Computed binder mutants against a heavy metal-associated domain

The target is a heavy metal-associated domain-containing protein from Gammaproteobacteria, possibly one domain of it, and the binder is an 83-residue minibinder.

Target sequence: MNHQKTDVKNNEKSGGCCCANKDASPIETAHQNLKGKGLPMHTLAVEGAKCGGCVSKIESALKSVAGVEDARMDLPSATATVAGDVQAEVLISALEGVGFSAFIAQ

Starting binder sequence, the first current lead: SELSFEGKSGKEALKQVNRVAGKYAPALRKVNPALYKELAKTYTAYIKAVLKTDGKDRAKLKKAFDKFAKVVRKARAVIAKNS

Structure prediction before any mutation:
Amino acid sequence: MNHQKTDVKNNEKSGGCCCANKDASPIETAHQNLKGKGLPMHTLAVEGAKCGGCVSKIESALKSVAGVEDARMDLPSATATVAGDVQAEVLISALEGVGFSAFIAQ
Amino acid sequence: SELSFEGKSGKEALKQVNRVAGKYAPALRKVNPALYKELAKTYTAYIKAVLKTDGKDRAKLKKAFDKFAKVVRKARAVIAKNS
């Protein structure tokens, strides 16, 4: 009965330790469940996206822009749709920073 | 003329640049993909210049605008030849 020496004390008082990322805090940013409610939607024609890795890179770059609530890239149409209070020009600059050219679509 | 920098604020010129790029990009992509990539490059460079200077460094903006405008002139000529 000694192999349960877990000595452990674990975790208590871990409190507040900022190193612990508990979760991908889900959204609390919750922009209050905005579904297009007053948030601008931008559609961008994106050049050069050919595979799923490109989709992930494009969506991540767009989501990293302040003000973006959501971003989805659609490979068949070569179009990214972005919801957020952000200038489309900032989105285009962010995509260029990761290697993709884009134009504002209608 | 369709693109003119003189007499425009940085934001007014950006609106014109956005509209002209969107007007020619689809047709240019079909008829000359290499020039389409130049259009995209110079368009994005103008946008970055506007963002970086908050629309206020007119010498930098004019330089980027002129590069974009030169590509647009070529694009119009190429598209007209293929119409």

Nothing here has been tested in the laboratory: the structures and every effect on binding come from a model's predictions.

The first mutant is Leu14Phe, in binder helix 1. It is predicted to be very harmful, and the current lead stays. In the lead, Leu14 lies against target Glu89, covering the carbon part of that acidic side chain. With Phe14 the model finds no dependable placement for the binder, so there are no new contacts to read. The larger, flat ring probably fits poorly where the compact leucine sat.

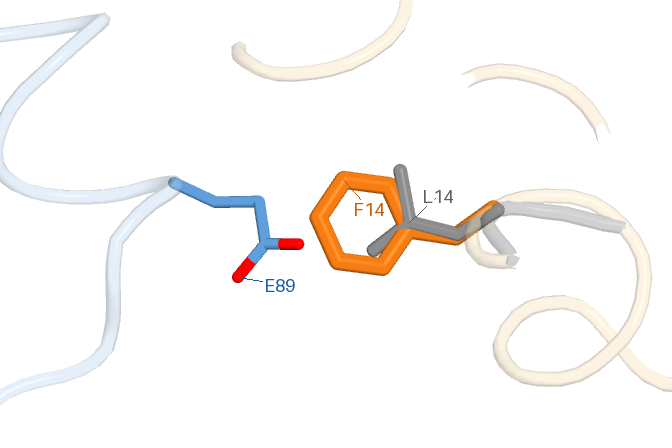
Leu14Phe modelled onto the earlier design's pose, with the old side chain gray, the new one orange and target Glu89 blue. Here and below, any dashes link polar atoms that lie close in one sampled model; only those that persist from model to model count as bonds in the text.

Leu14Tyr/Leu51Tyr puts a tyrosine on each binder helix. This mutant ranks far lower, so the current lead is kept. Leu14 touches target Glu89, while Leu51, on helix 2, covers Glu89 and Val90. Neither tyrosine has a trustworthy set of contacts in the mutant. Two bulkier, more polar side chains may be too much for this edge, but the pair cannot show which one matters more.

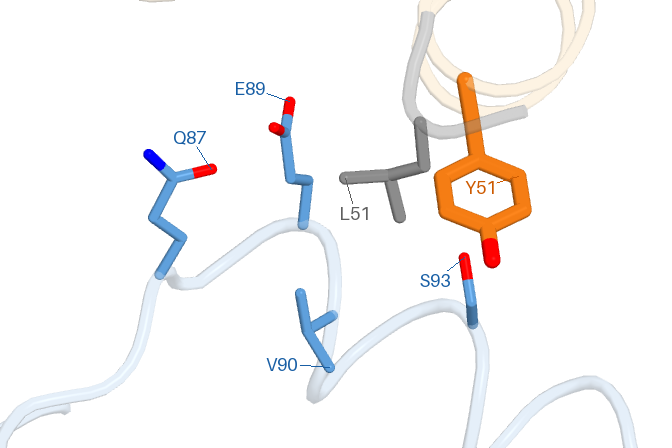
Leu51Tyr, with target Gln87, Glu89, Val90 and Ser93 drawn.

Ala25Val/Ile47Met alters one residue on each helix. Predicted affinity falls sharply, and the current lead is unchanged. Ala25 sits against target Phe103, and Ile47 covers Glu89 and Ile92. Both replacements remain hydrophobic, yet the predicted binding arrangement is lost. A change of size or shape at either position could be responsible; the two effects are not separated.

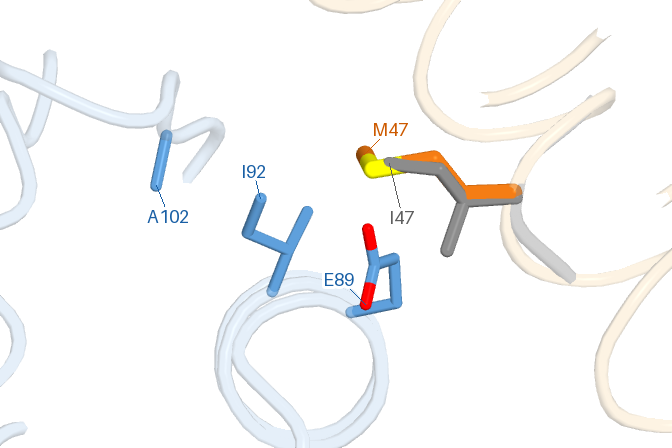
Ile47Met modelled onto the earlier design's pose, with target Glu89, Ile92 and Ala102 drawn.

Ala21Arg/Lys48Gln is next, with one mutation on each helix. It is predicted to weaken binding severely, and the current lead remains in place. Ala21 is a small contact on target Phe103; Lys48 forms a salt bridge with Glu96. The mutant gives no reliable pose. Arginine brings bulk and charge to an aromatic contact, while glutamine cannot keep the ionic pairing, so either mutation could plausibly contribute.

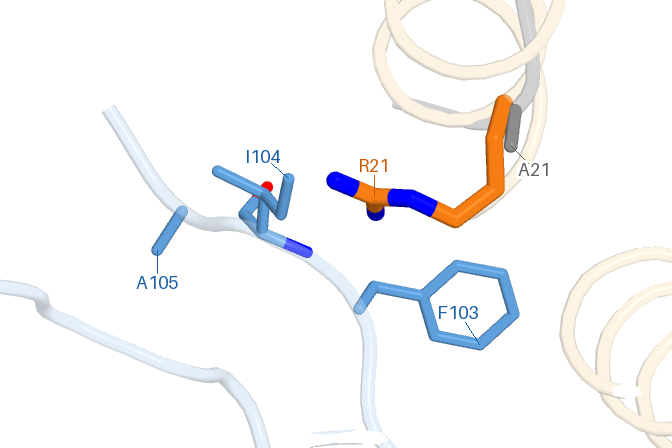
Ala21Arg modelled onto the earlier design's pose, with target Phe103, Ile104 and Ala105 drawn.

Tyr43Leu/Leu51Lys changes two positions on helix 2. The prediction is strongly harmful, and the current lead carries on. Tyr43 rests on target Ile92 and Phe103, and Leu51 on Glu89 and Val90. The model cannot place the mutant with any certainty. Leucine lacks tyrosine's aromatic ring, and lysine puts a charge where a greasy side chain had met Val90; the blame cannot be divided between them.

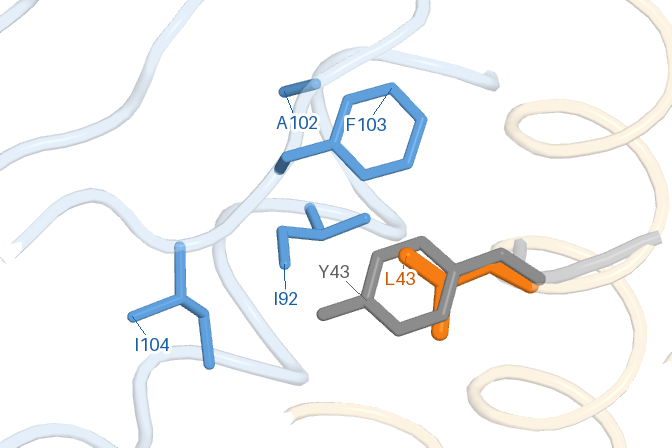
Tyr43Leu modelled onto the earlier design's pose, with target Ile92, Ala102, Phe103 and Ile104 drawn.

Leu51Tyr is now tried alone. It ranks far below the current lead, which is retained. The leucine's contacts with target Glu89 and Val90 have no dependable counterpart in the mutant. This isolates the tyrosine at position 51 as harmful by itself in the prediction, probably because it is larger and more polar than the leucine it replaces.

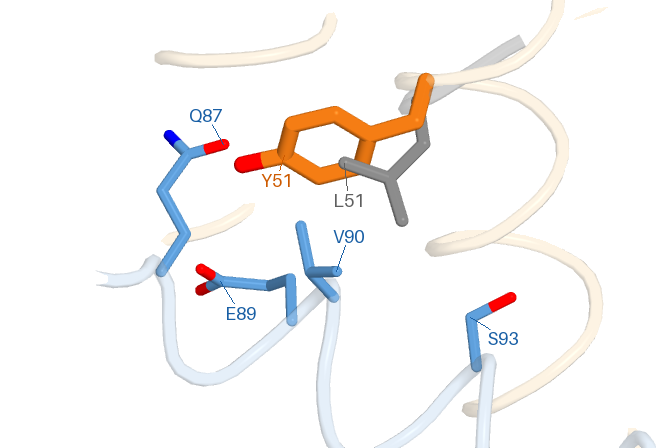
Leu51Tyr modelled onto the earlier design's pose, with target Gln87, Glu89, Val90 and Ser93 drawn.

Lys48Arg keeps the positive charge on helix 2. It is predicted to be neutral, ranking about level with the current lead, and is not carried forward. Lys48 pairs with target Glu96 through a salt bridge. Arg48 still lies against Glu96 but is no longer listed as forming that bridge; instead it hydrogen-bonds to the backbone and side chain of Ser93. The new polar contacts may roughly offset the lost one.

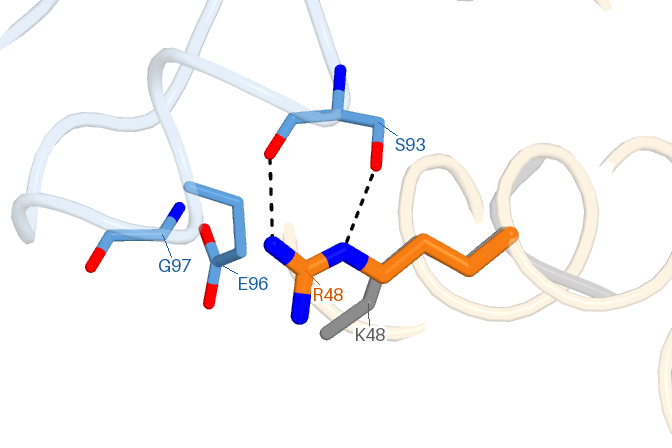
Lys48Arg, with target Ser93, Glu96 and Gly97 drawn.

Asn18Gln/Tyr43Phe makes two modest-looking mutations, one per helix. Predicted affinity nevertheless drops steeply, and the current lead stands. Asn18 hydrogen-bonds to target Glu89 and touches Ile104; Tyr43 covers Ile92 and Phe103. No convincing pose emerges for the mutant. Glutamine is longer than asparagine, and phenylalanine lacks tyrosine's hydroxyl, but the contacts do not reveal which difference is decisive.

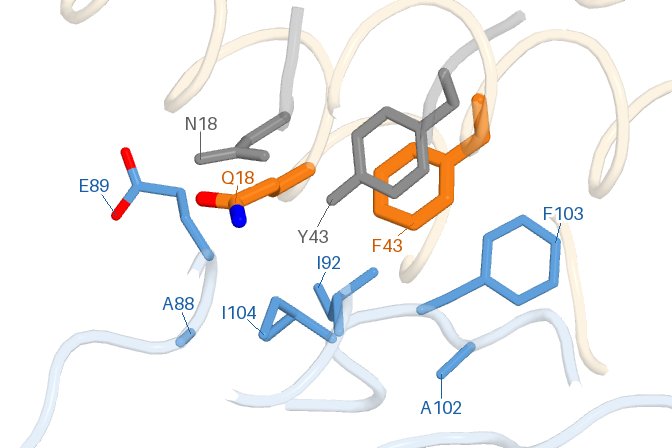
Tyr43Phe and Asn18Gln, with target Ala88, Glu89, Ile92, Ala102, Phe103 and Ile104 drawn.

Leu14Met swaps one hydrophobic side chain for another on helix 1. It is predicted to be highly damaging, leaving the current lead in place. Leu14's contact with target Glu89 is not replaced by anything the model can place reliably. Methionine is a more flexible side chain, which may make it a poorer fit, though the contacts alone do not explain so large a loss.

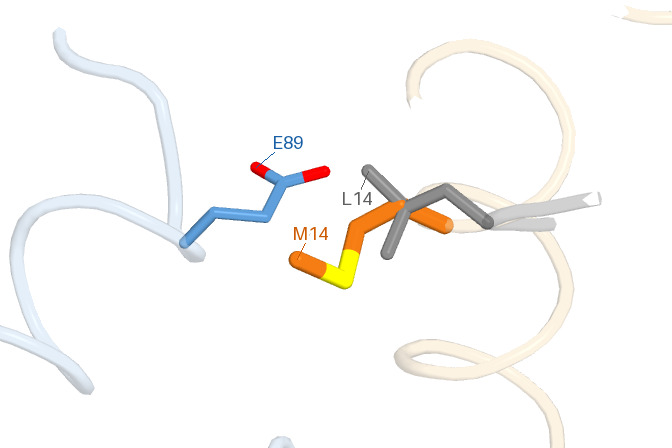
Leu14Met, with target Glu89 drawn.

Leu51Met tests the same exchange on helix 2. This mutant also ranks far lower, and the current lead does not change. Leu51 covers target Glu89 and Val90, whereas Met51 comes without a settled binding pose. Being hydrophobic is evidently not sufficient here in the model; side-chain shape may matter too, although the missing pose leaves the cause open.

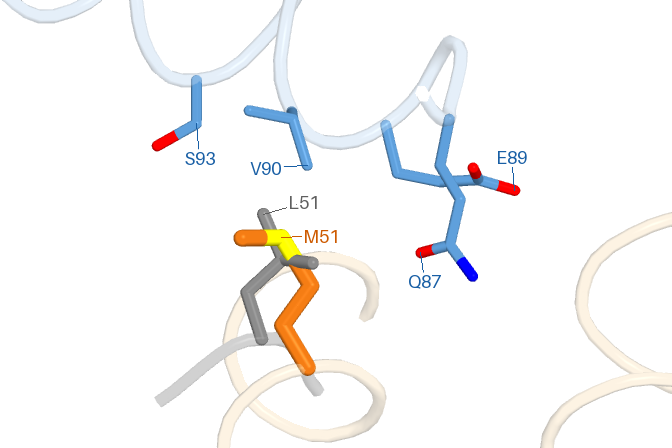
Leu51Met, with target Gln87, Glu89, Val90 and Ser93 drawn.

Lys11Arg/Lys15Asp changes two helix 1 residues that have no steady target contact. The mutant is predicted to strengthen binding and becomes the current lead. Arg11 now forms a salt bridge with target Glu89, whereas Asp15 still makes no steady contact. Leu39 loses its contact with Phe103. Opposite charges make the Arg11 pairing a likely source of the gain, but the two mutations were not tested apart, so Asp15's share is unknown.

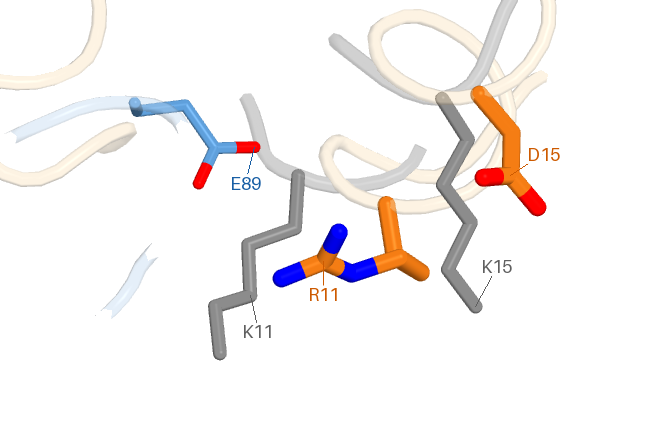
Lys11Arg and Lys15Asp, with target Glu89 drawn.

Leu14Phe/Lys37Arg is built on that new lead. It is predicted to weaken binding, and the current lead holds. This time Phe14 does get a pose and still rests on target Glu89. Residue 37, on helix 2, lacks a steady target contact before and after, while Tyr43 gains a hydrogen bond to the backbone of Ile104. That extra bond does not rescue the ranking. Phenylalanine's bulk may again be unfavorable, but Lys37Arg is a second variable.

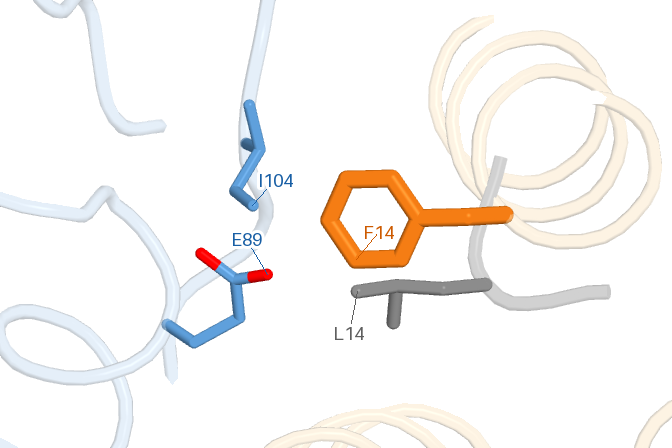
Leu14Phe, with target Glu89 and Ile104 drawn.

Leu51Ile retains a hydrophobic side chain of the same size on helix 2. It ranks lower, by a clear but not extreme margin, and the current lead is kept. Leu51 lies firmly against target Glu89 and Val90; Ile51 makes only slight contact with those two and Ser93. The same atoms arranged in a different branched shape seem to cover this patch less well.

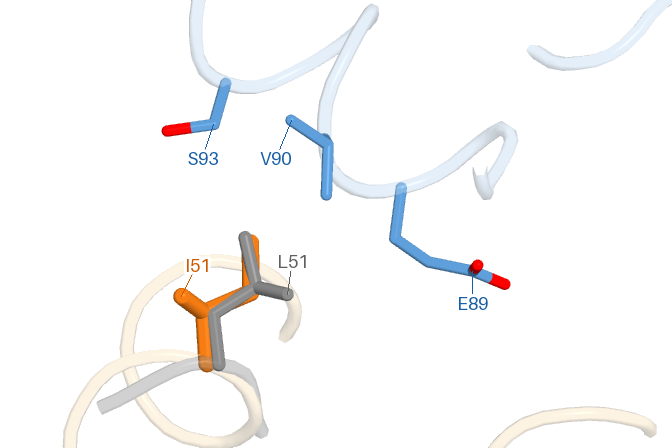
Leu51Ile, with target Glu89, Val90 and Ser93 drawn.

Leu14His/Ala25Met replaces two helix 1 residues. The prediction is heavily unfavorable, so the current lead persists. Leu14 touches target Glu89 and Ala25 touches Phe103, but neither new side chain has a dependable position. Histidine is more polar than leucine, and methionine is much larger than alanine. Both are plausible problems, and this mutant does not tell them apart.

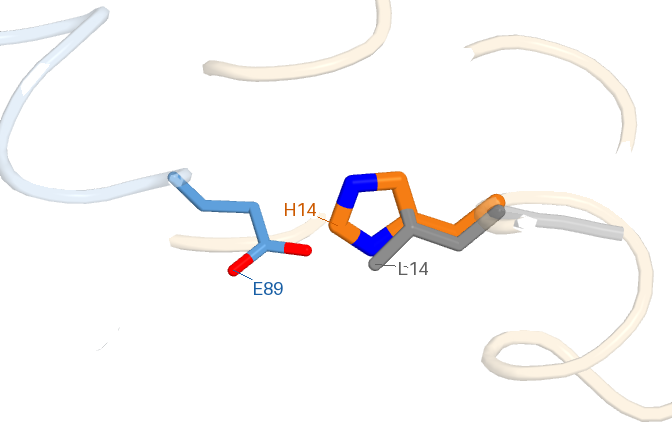
Leu14His modelled onto the earlier design's pose, with target Glu89 drawn.

Thr44Ile is a single mutation on helix 2. Predicted affinity rises strongly, and this mutant becomes the current lead, keeping Arg11 and Asp15. Thr44 touches only target Glu96, whereas Ile44 reaches both Ile92 and Glu96. Swapping a small, partly polar side chain for a larger hydrophobic one probably helps by adding greasy contact with Ile92. Since nothing else changed, the predicted gain belongs to this mutation.

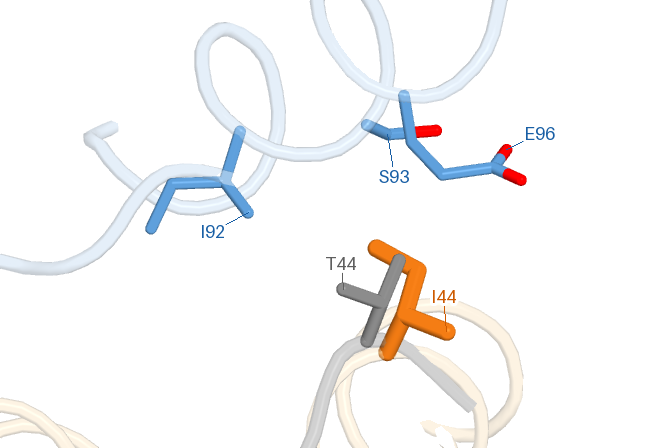
Thr44Ile, with target Ile92, Ser93 and Glu96 drawn.

Tyr36Lys/Tyr43Leu removes two aromatic residues from helix 2. It is predicted to be severely harmful, and the current lead is not displaced. Tyr36 contacts target Glu47 and Phe103, while Tyr43 contacts Ile92 and Phe103. The mutant has no dependable pose. Losing both rings probably strips away much of the cover over Phe103, though the separate contributions remain unknown.

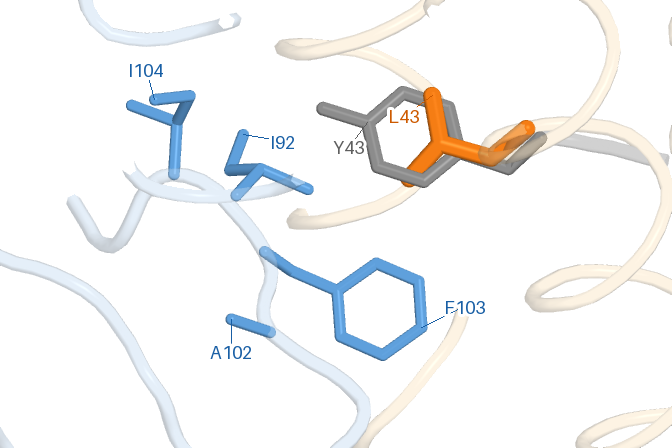
Tyr43Leu modelled onto the earlier design's pose, with target Ile92, Ala102, Phe103 and Ile104 drawn.

The overall best is therefore the current lead, with Lys11Arg/Lys15Asp/Thr44Ile, and it is predicted to bind far more strongly than the starting design.

Final binder sequence: SELSFEGKSGREALDQVNRVAGKYAPALRKVNPALYKELAKTYIAYIKAVLKTDGKDRAKLKKAFDKFAKVVRKARAVIAKNS

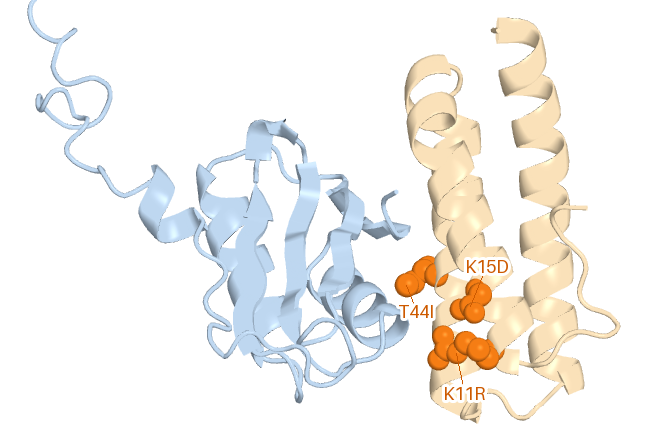
The whole final complex, with the target pale blue, the binder pale orange and the side chains that differ from the start shown as orange spheres.

The predictions favor a two-helix binder that covers a greasy patch on this target and pairs with the acids around it. At the center is target Phe103, met by Ala21 and Ala25 on helix 1 and by Tyr36 and Tyr43 on helix 2. Small side chains at 21 and 25 and aromatic ones at 36 and 43 look best kept, though every mutation at these four positions was tested in a pair, so no single one is proven essential. Position 44 favors a hydrophobic side chain that reaches Ile92; isoleucine there is the clearest predicted gain.

Leucine is favored at 51: tyrosine, methionine and isoleucine each rank lower there alone. It is also favored at 14, where phenylalanine and methionine fail alone. At 47, isoleucine is the safer choice, on paired evidence only.

For the acids, a positive charge suits position 48, near Glu96, where lysine and arginine rank about equally. Arg11 pairs with Glu89, and in the final model the unmutated Arg29 pairs with Glu47. The benefit of Arg11 remains tied to Asp15. What to avoid, on these predictions, is extra bulk or polarity at the close-fitting leucines, and the assumption that any hydrophobic side chain can stand in for another.